A lone arginine stands among the nonpolar and acidic side chains of a mostly helical site on the target, the alanine and proline rich membrane protein of the Mycobacterium simiae complex.

Target sequence: MGLLAVATSSRQVFDAGSRYLSTKLAEQPATPPDLAAAIQKLANIYQQLAIDYLAEAPDSETNPLIRAGTDAHTTIEGLCK

Starting antibody Fv: VH: DVQLQESGPSLVKPSQTLSLTCSVTGDSITRRGWSWIRKFPGNRLEYMGYVDYDGSTYYNPSLKSRISITRDTSKNQYYLDLNSVTTEDTATYYCANLRAEYWGQGTLVTVSA VL: DIVLTQSPATLSVTPGNSVSLSCRASQSVDIFLHWYQQKSHESPRLLIKFAVVRESGIPSRFSGSGSGTDFTLSINSVETEDFGMYFCQQFYNDLETFGGGTKLEIK

Backbone model:
């Protein structure tokens, strides 16, 4: 998303992304339910990726989450037309 | 540490199948996804496809009818087969893990009559 | 296909000066973009992952910025060992693509 200027590790970039998405949802309570659900899903995936990178998880754990993240991002883009 | 090494022929005739092997050391190939990437003359890189940790594959649509990526978990190796090659397939072929963090040294394959 | 356009194609610089290399995507790739360096007769070397995260062992003069469609690799105080090719790569979808590269050469 748009919170990248200060990240110095993969954990940090995904932590920042998750918090950014959660904050945007809280700031915009009128968000349509399907869009809000998709944004929450992406925030959750980023949080899991941050945990995985902190734990130095293998690609077999992080690769499926990256794909789930890009799928969720594509869904969000489609809902925002 | 994870290391990859390509092996196979350096010269292949048009219409034949190009077959390359990537030998992986330092990790089991079932713990990662593994890809083939090639670099054409003129510095253009092309992602050819991958075999993932669970054995599932993805192939670049431009190569889909000609490409096969397989693995042998007992040898800790994975393979590229590219059918019906032409001179346009002349390139340096690299094996790499799926996100291209580790690369082999590359092997130049020339397709020529 | 997601097209990555790198500019300039060639960048001439005197060692000690700083440079910025551009990578522009034809559609959003969010942060799913890596930067690589490839010197003559070597394999590509990962420099920056997820647009902004410097890979372990990469000198601090390298930094990445951007998200979405516009990305920049910055090299502060270029050293002679930095000359070579630089590529961006997106992995937003399964058809991963590379940019055409920027050649960094001595002025």
């Amino acid at each position: 998303m748009g919170l990248l200027a200060v990240a110095t590790s993969s954990r940090q970039v995904f932590d920042a992304g998750s918090r950014y998405l959660s904050t945007k949802l809280a700031e915009q309570p009128a968000t349509p339910p399907d869009l809000a659900a998709a944004i929450q899903k992406l925030a959750n995936i980023y949080q899991q990726l941050a945990i995985d990178y902190l734990a130095e998880a293998p690609d077999s754990e992080t690769n499926p989450l990256i794909r789930a993240g890009t799928d969720a991002h594509t869904t969000i883009e489609g809902l925002c037309k | 540490d994870v290391q990859l090494q390509e092996s196979g022929p350096s010269l292949v005739k048009p219409s034949q199948t190009l077959s390359l092997t990537c030998s992986v050391t330092g990790d089991s190939i079932t713990r990662r996804g593994w890809s083939w990437i090639r670099k054409f003359p003129g510095n253009r890189l092309e992602y050819m496809g991958y075999v993932d940790y669970d054995g599932s594959t993805y192939y670049n649509p431009s190569l889909k009818s000609r490409i096969s990526i397989t693995r042998d978990t007992s040898k800790n190796q994975y393979y590229l087969d590219l059918n019906s090659v032409t001179t346009e397939d002349t390139a340096t072929y690299y094996c790499a893990n799926l996100r291209a963090e580790y690369w082999g040294q590359g092997t130049l394959v020339t397709v020529s009559a | 296909d997601i097209v990555l356009t790198q500019s300039p194609a060639t960048l001439s610089v005197t060692p000690g000066n700083s440079v910025s290399l551009s990578c522009r995507a034809s559609q959003s790739v969010d942060i799913f973009l890596h930067w690589y360096q490839q010197k003559s007769h070597e394999s590509p070397r990962l420099l920056i992952k997820f647009a902004v995260v410097r890979e372990s062992g990469i000198p601090s003069r390298f930094s990445g910025s951007g998200s979405g469609t516009d990305f920049t690799l910055s090299i502060n105080s270029v050293e002679t060992e930095d000359f070579g090719m630089y590529f961006c790569q997106q992995f937003y979808n399964d058809l991963e693509t590379f940019g055409g590269g920027t050649k960094l050469e001595i002025k």

Every binding outcome here is computed from a predicted structure, and neither is measured. Numbering runs sequentially along each chain, without an antibody scheme. Binder residues are marked heavy or light, and unmarked ones, like that arginine, R67, are the target's.

Light D30 hydrogen bonds to Y46 and rests against H73. What does light D30Y do?

Result: It is expected to enhance affinity, and the variant becomes the parent sequence, the basis for further changes and comparisons. Tyrosine gives up Y46 but keeps H73 and reaches E77 with a hydrogen bond. A neutral donor probably suits this acidic neighbour better than aspartate does.

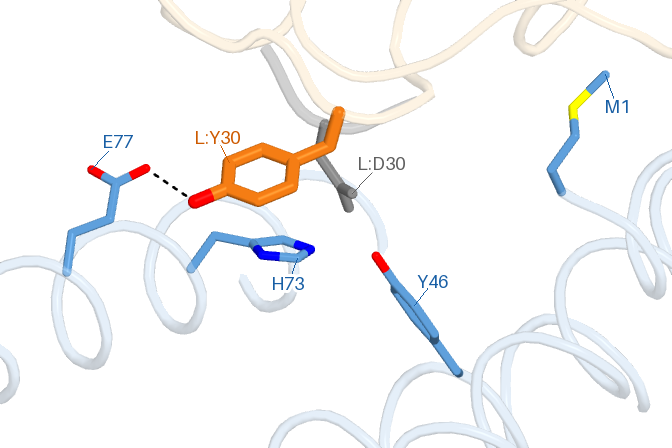
Light D30Y with Y46, H73 and E77, showing the old side chain in gray, the new in orange and target residues in blue. In every panel, a dashed line is a polar contact in that particular model; the text goes by what most predictions agree on, which may be fewer bonds.

Light N93 grazes R67, while light D94 forms a salt bridge with it. How do light N93T and D94R fare together?

Result: Enhanced affinity is expected, and both changes carry forward. Threonine makes no lasting contact, and the new arginine sits near the similarly charged R67, so the contacts do not explain the gain.

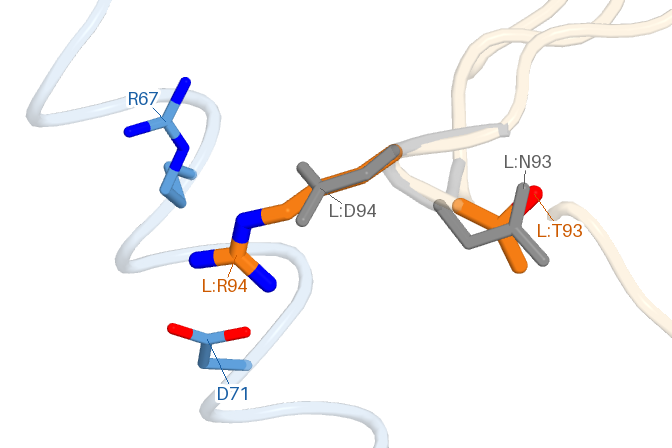
Light N93T and D94R near R67 and D71.

Light Y30 contacts H73 and E77, and light V53 lies against T8, S9 and V13. What follows from light Y30F with V53S?

Result: The pair is expected to reduce affinity and is dropped. Phenylalanine keeps H73 but loses E77, while serine keeps S9 and bonds to the S10 backbone, leaving T8 and V13. Either the missing hydroxyl or the thinner packing could be responsible.

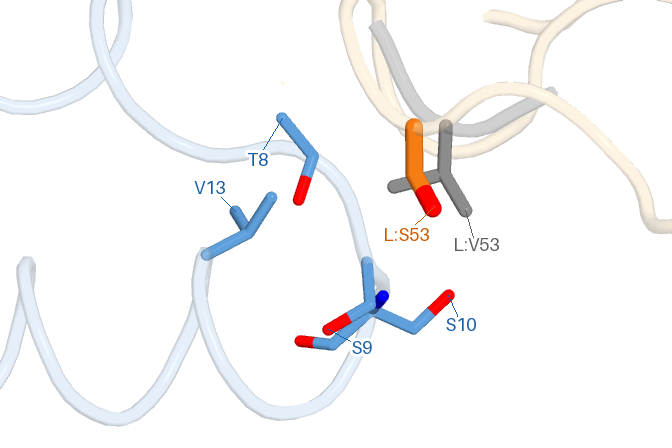
Light V53S beside T8, S9, S10 and V13.

Heavy R31 shares a backbone-to-backbone hydrogen bond with S60. Does heavy R31N matter?

Result: Predicted affinity is about the same, and the parent sequence stays. Asparagine only brushes D59 and S60, suggesting that this bond contributes little.

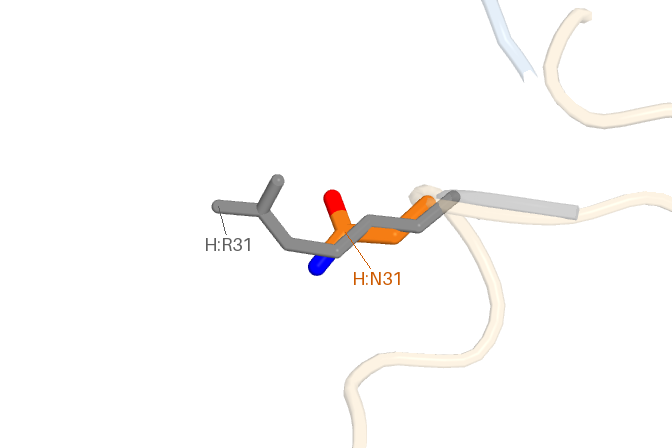
Heavy R31N, with no target residue near enough to draw.

Heavy R32 packs against D59 in a salt bridge, and light V53 meets T8, S9 and V13. What about heavy R32K with light V53L?

Result: A large reduction in affinity is expected, so neither is kept. No reliable bound arrangement emerges, leaving the cause unclear. Even changes that preserve charge or nonpolar character alter reach and shape.

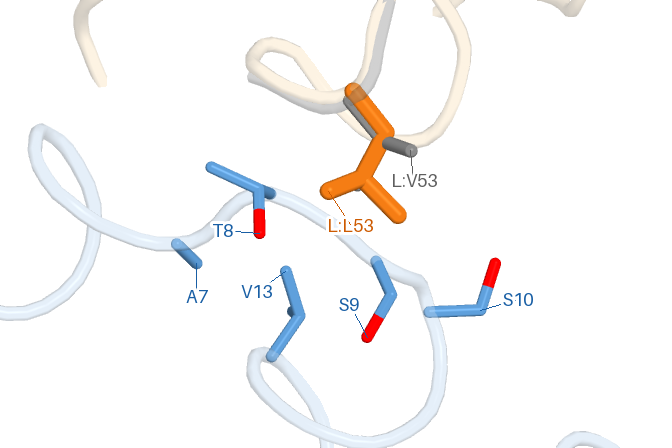
Light V53L with T8, S9, S10 and V13.

Light F91 leans on I66, and light R94 lies near R67. What happens with light F91W and R94D?

Result: This variant is expected to reduce affinity sharply and is set aside. Its placement on the target is uncertain. Tryptophan may be too bulky, or the return to aspartate may cost something, but the two cannot be separated here.

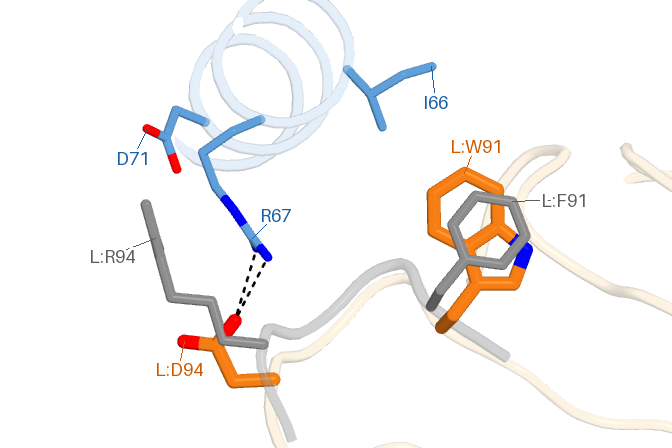
Light F91W and R94D with I66, R67 and D71.

Light F32 spans I66, T70 and H73. How does light F32L compare?

Result: Expected affinity falls, so phenylalanine remains. Leucine scarcely reaches T70, while light F50 loses I66 and heavy R32 loses its salt bridge. The broad ring probably both covers the helix and steadies other contacts.

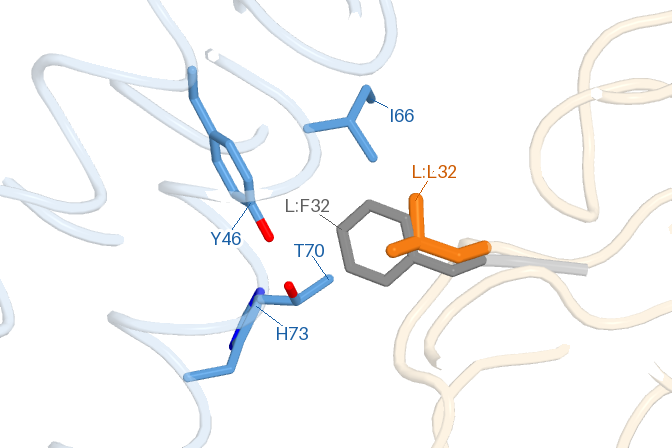
Light F32L among Y46, I66, T70 and H73.

Light F50 nestles among the target's S10, F14, Y53 and I66. Light Y92 lies on T70 and H73 and hydrogen bonds to T74 and E77. What do light F50L and Y92G bring?

Result: They are expected to reduce affinity greatly and are discarded. The binder shifts, with leucine holding only S10 and F14, and glycine offering just a backbone bond to T70. Lost aromatic surface is a likely cause, though each ring's share is unknown.

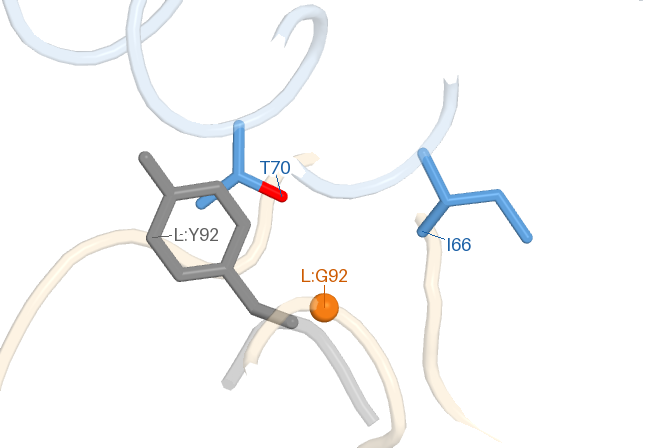
Light Y92G with I66 and T70, the old binder laid onto the new pose.

Consider light F50 alone, against the target's S10, F14, Y53 and I66. What is the effect of light F50K?

Result: Much lower affinity is predicted, and the parent sequence stands. The variant finds no dependable binding position. Plausibly, this largely hydrophobic patch cannot compensate for burying a charge.

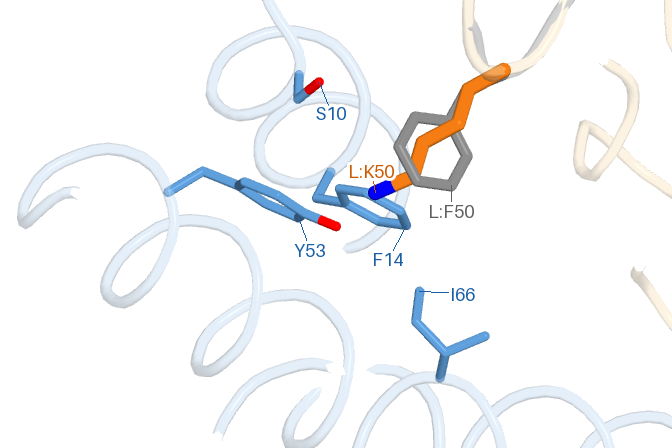
Light F50K laid onto the earlier design's pose, with target S10, F14, Y53 and I66.

Heavy Y50 has no stable target contact, whereas heavy Y53 touches S60 and P64. Where do heavy Y50N and Y53D lead?

Result: Affinity is expected to stay roughly level, and neither is adopted. Asparagine likewise makes no lasting contact, and aspartate keeps S60 but not P64. These rings seem dispensable, at least when replaced together.

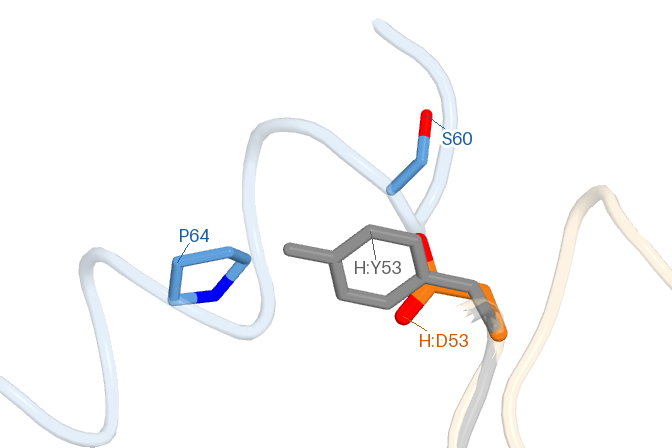
Heavy Y53D beside S60 and P64.

Light Y30 rests on H73 and E77, hydrogen bonding to the latter. How does light Y30E fare?

Result: It is expected to reduce affinity steeply, so tyrosine stays. Glutamate still lies against H73 and bonds to it and Y46, but loses E77. Like the original aspartate, it probably suffers from lacking a ring and bringing negative charge toward E77.

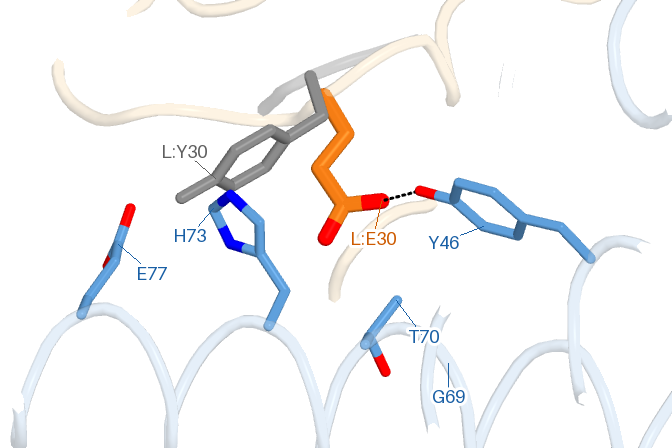
Light Y30E with Y46, H73 and E77.

Heavy D52 skims N63, and light T93 has no regular target partner. What comes of heavy D52E with light T93N?

Result: Together they are expected to enhance affinity, giving a new parent sequence. Glutamate still only skims N63, and the restored asparagine grazes R67. Such faint contacts offer no clear explanation, and neither change can be credited alone.

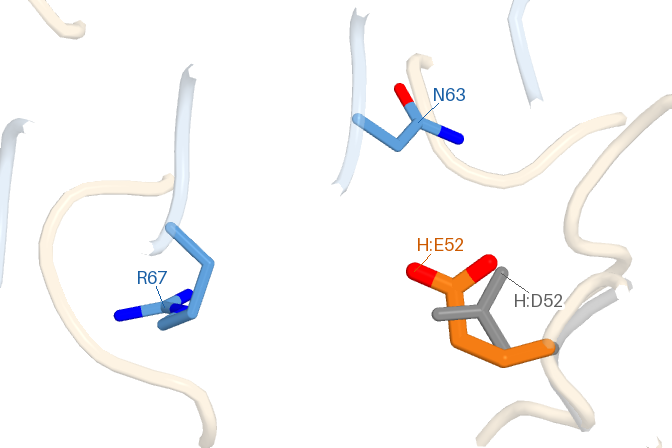
Heavy D52E near N63 and R67.

Heavy L98 lightly touches N63, while light L95 makes no consistent contact. What do heavy L98R and light L95H do?

Result: Predicted affinity drops a long way, and both are left behind. Histidine gains no steady partner, and arginine approaches R67. Repulsion may contribute, despite new bonds from heavy E52 and heavy R99 to N63.

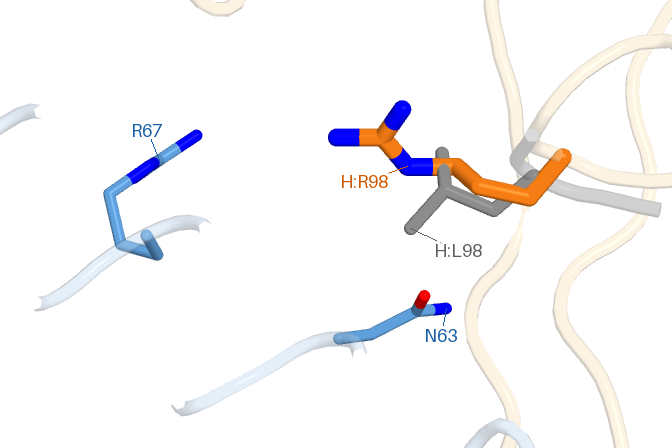
Heavy L98R with N63 and R67.

Heavy L98 borders N63, and heavy E101 sits near the similarly charged D59. What if heavy L98R comes with heavy E101D?

Result: This pair is also expected to reduce affinity greatly and is not retained. Aspartate has no steady contact, and arginine only brushes N63. No close approach to R67 appears, so the contacts leave the loss unexplained.

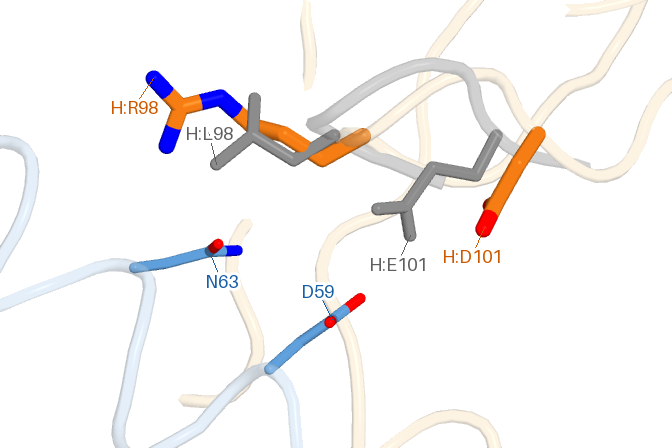
Heavy L98R and E101D with D59 and N63.

Heavy R31 bonds to S60 through its backbone, and light F50 contacts the target's S10, F14, Y53 and I66. How about heavy R31K with light F50L?

Result: Far weaker binding is expected, leaving the parent sequence in place. Lysine just grazes D59 and S60, and leucine again loses the target's Y53 and I66. Since heavy R31N is tolerated, the lost ring is the likelier cause, though it is not isolated.

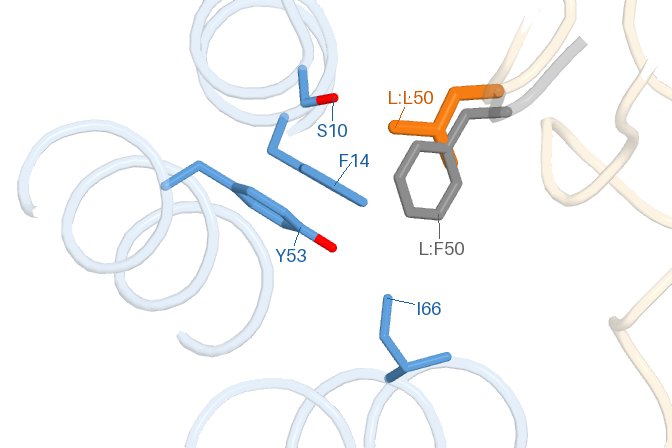
Light F50L among target S10, F14, Y53 and I66.

Heavy L98 has only its glancing contact with N63. What does heavy L98R do by itself?

Result: Alone it is expected to reduce affinity severely, so leucine stays. Arginine lies near R67, and heavy R32 loses its salt bridge. All three variants carrying this change lose the backbone bond between heavy R31 and S60. That bond seems minor in itself, but its loss may signal that arginine unsettles the heavy loops.

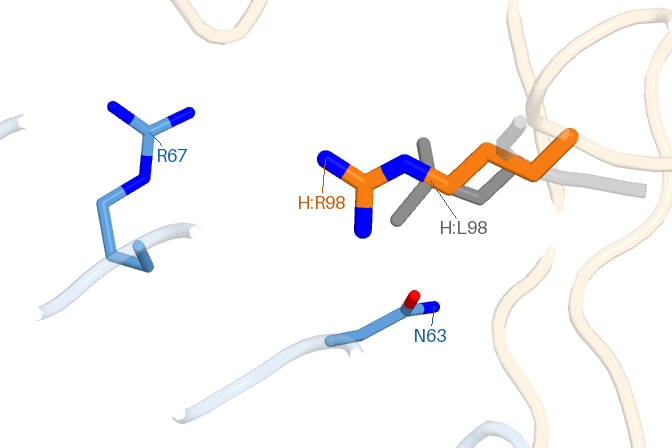
Heavy L98R beside N63 and R67.

Heavy N97 hydrogen bonds to D59, while heavy R99 skirts N63 and I66. What follows from heavy N97I and R99P?

Result: Reduced affinity is expected, and the pair is dropped. Isoleucine scarcely meets D59, and proline grazes N63. The lost hydrogen bond or a stiffened loop may outweigh a new salt bridge between light R94 and D71.

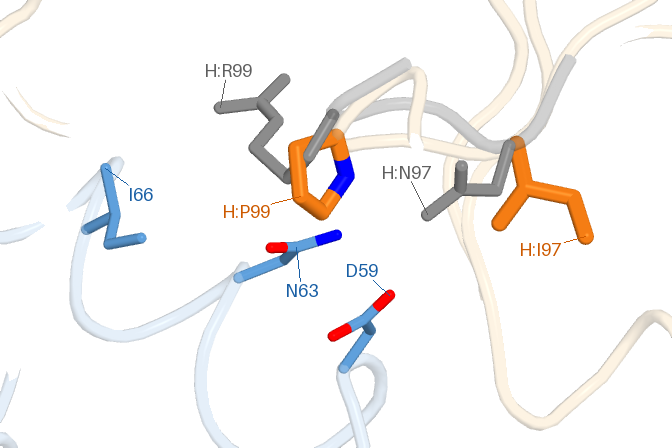
Heavy N97I and R99P with D59, N63 and I66.

The best design carries light D30Y, light D94R and heavy D52E: VH: DVQLQESGPSLVKPSQTLSLTCSVTGDSITRRGWSWIRKFPGNRLEYMGYVEYDGSTYYNPSLKSRISITRDTSKNQYYLDLNSVTTEDTATYYCANLRAEYWGQGTLVTVSA VL: DIVLTQSPATLSVTPGNSVSLSCRASQSVYIFLHWYQQKSHESPRLLIKFAVVRESGIPSRFSGSGSGTDFTLSINSVETEDFGMYFCQQFYNRLETFGGGTKLEIK

Its affinity is expected to be much higher than that of the starting design, and its interface is predicted with moderate confidence.

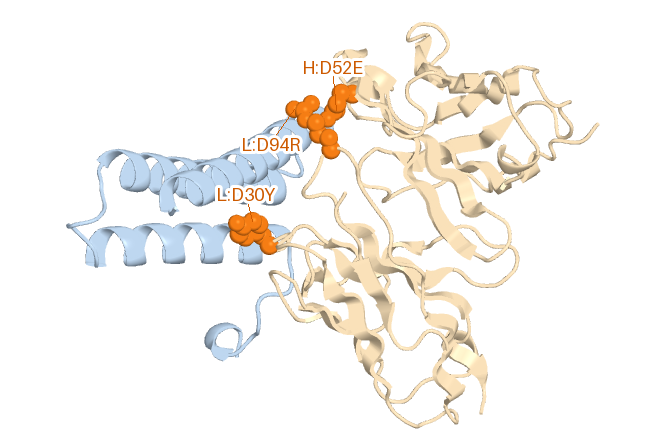
The whole final complex, with the target pale blue, the binder pale orange and side chains that differ from the start as orange spheres.

For this target, the predictions favor an aromatic light-chain surface: light F50 against the target's F14, Y53 and I66, light F32 across I66, T70 and H73, and light Y30 on H73 with its hydroxyl reaching E77. They also favor keeping the rings of light F91 and Y92 and the compact, nonpolar light V53, although that evidence comes from paired changes.

On the polar side, the favored design meets D59 with a salt bridge from heavy R32 and a hydrogen bond from heavy N97, neither tested alone. Light R94 and heavy E52 accompany predicted gains that their contacts do not explain, while heavy positions 31, 50 and 53 appear more forgiving. The predictions disfavor leucine at light 32, leucine or lysine at light 50, acidic residues at light 30 and arginine at heavy 98.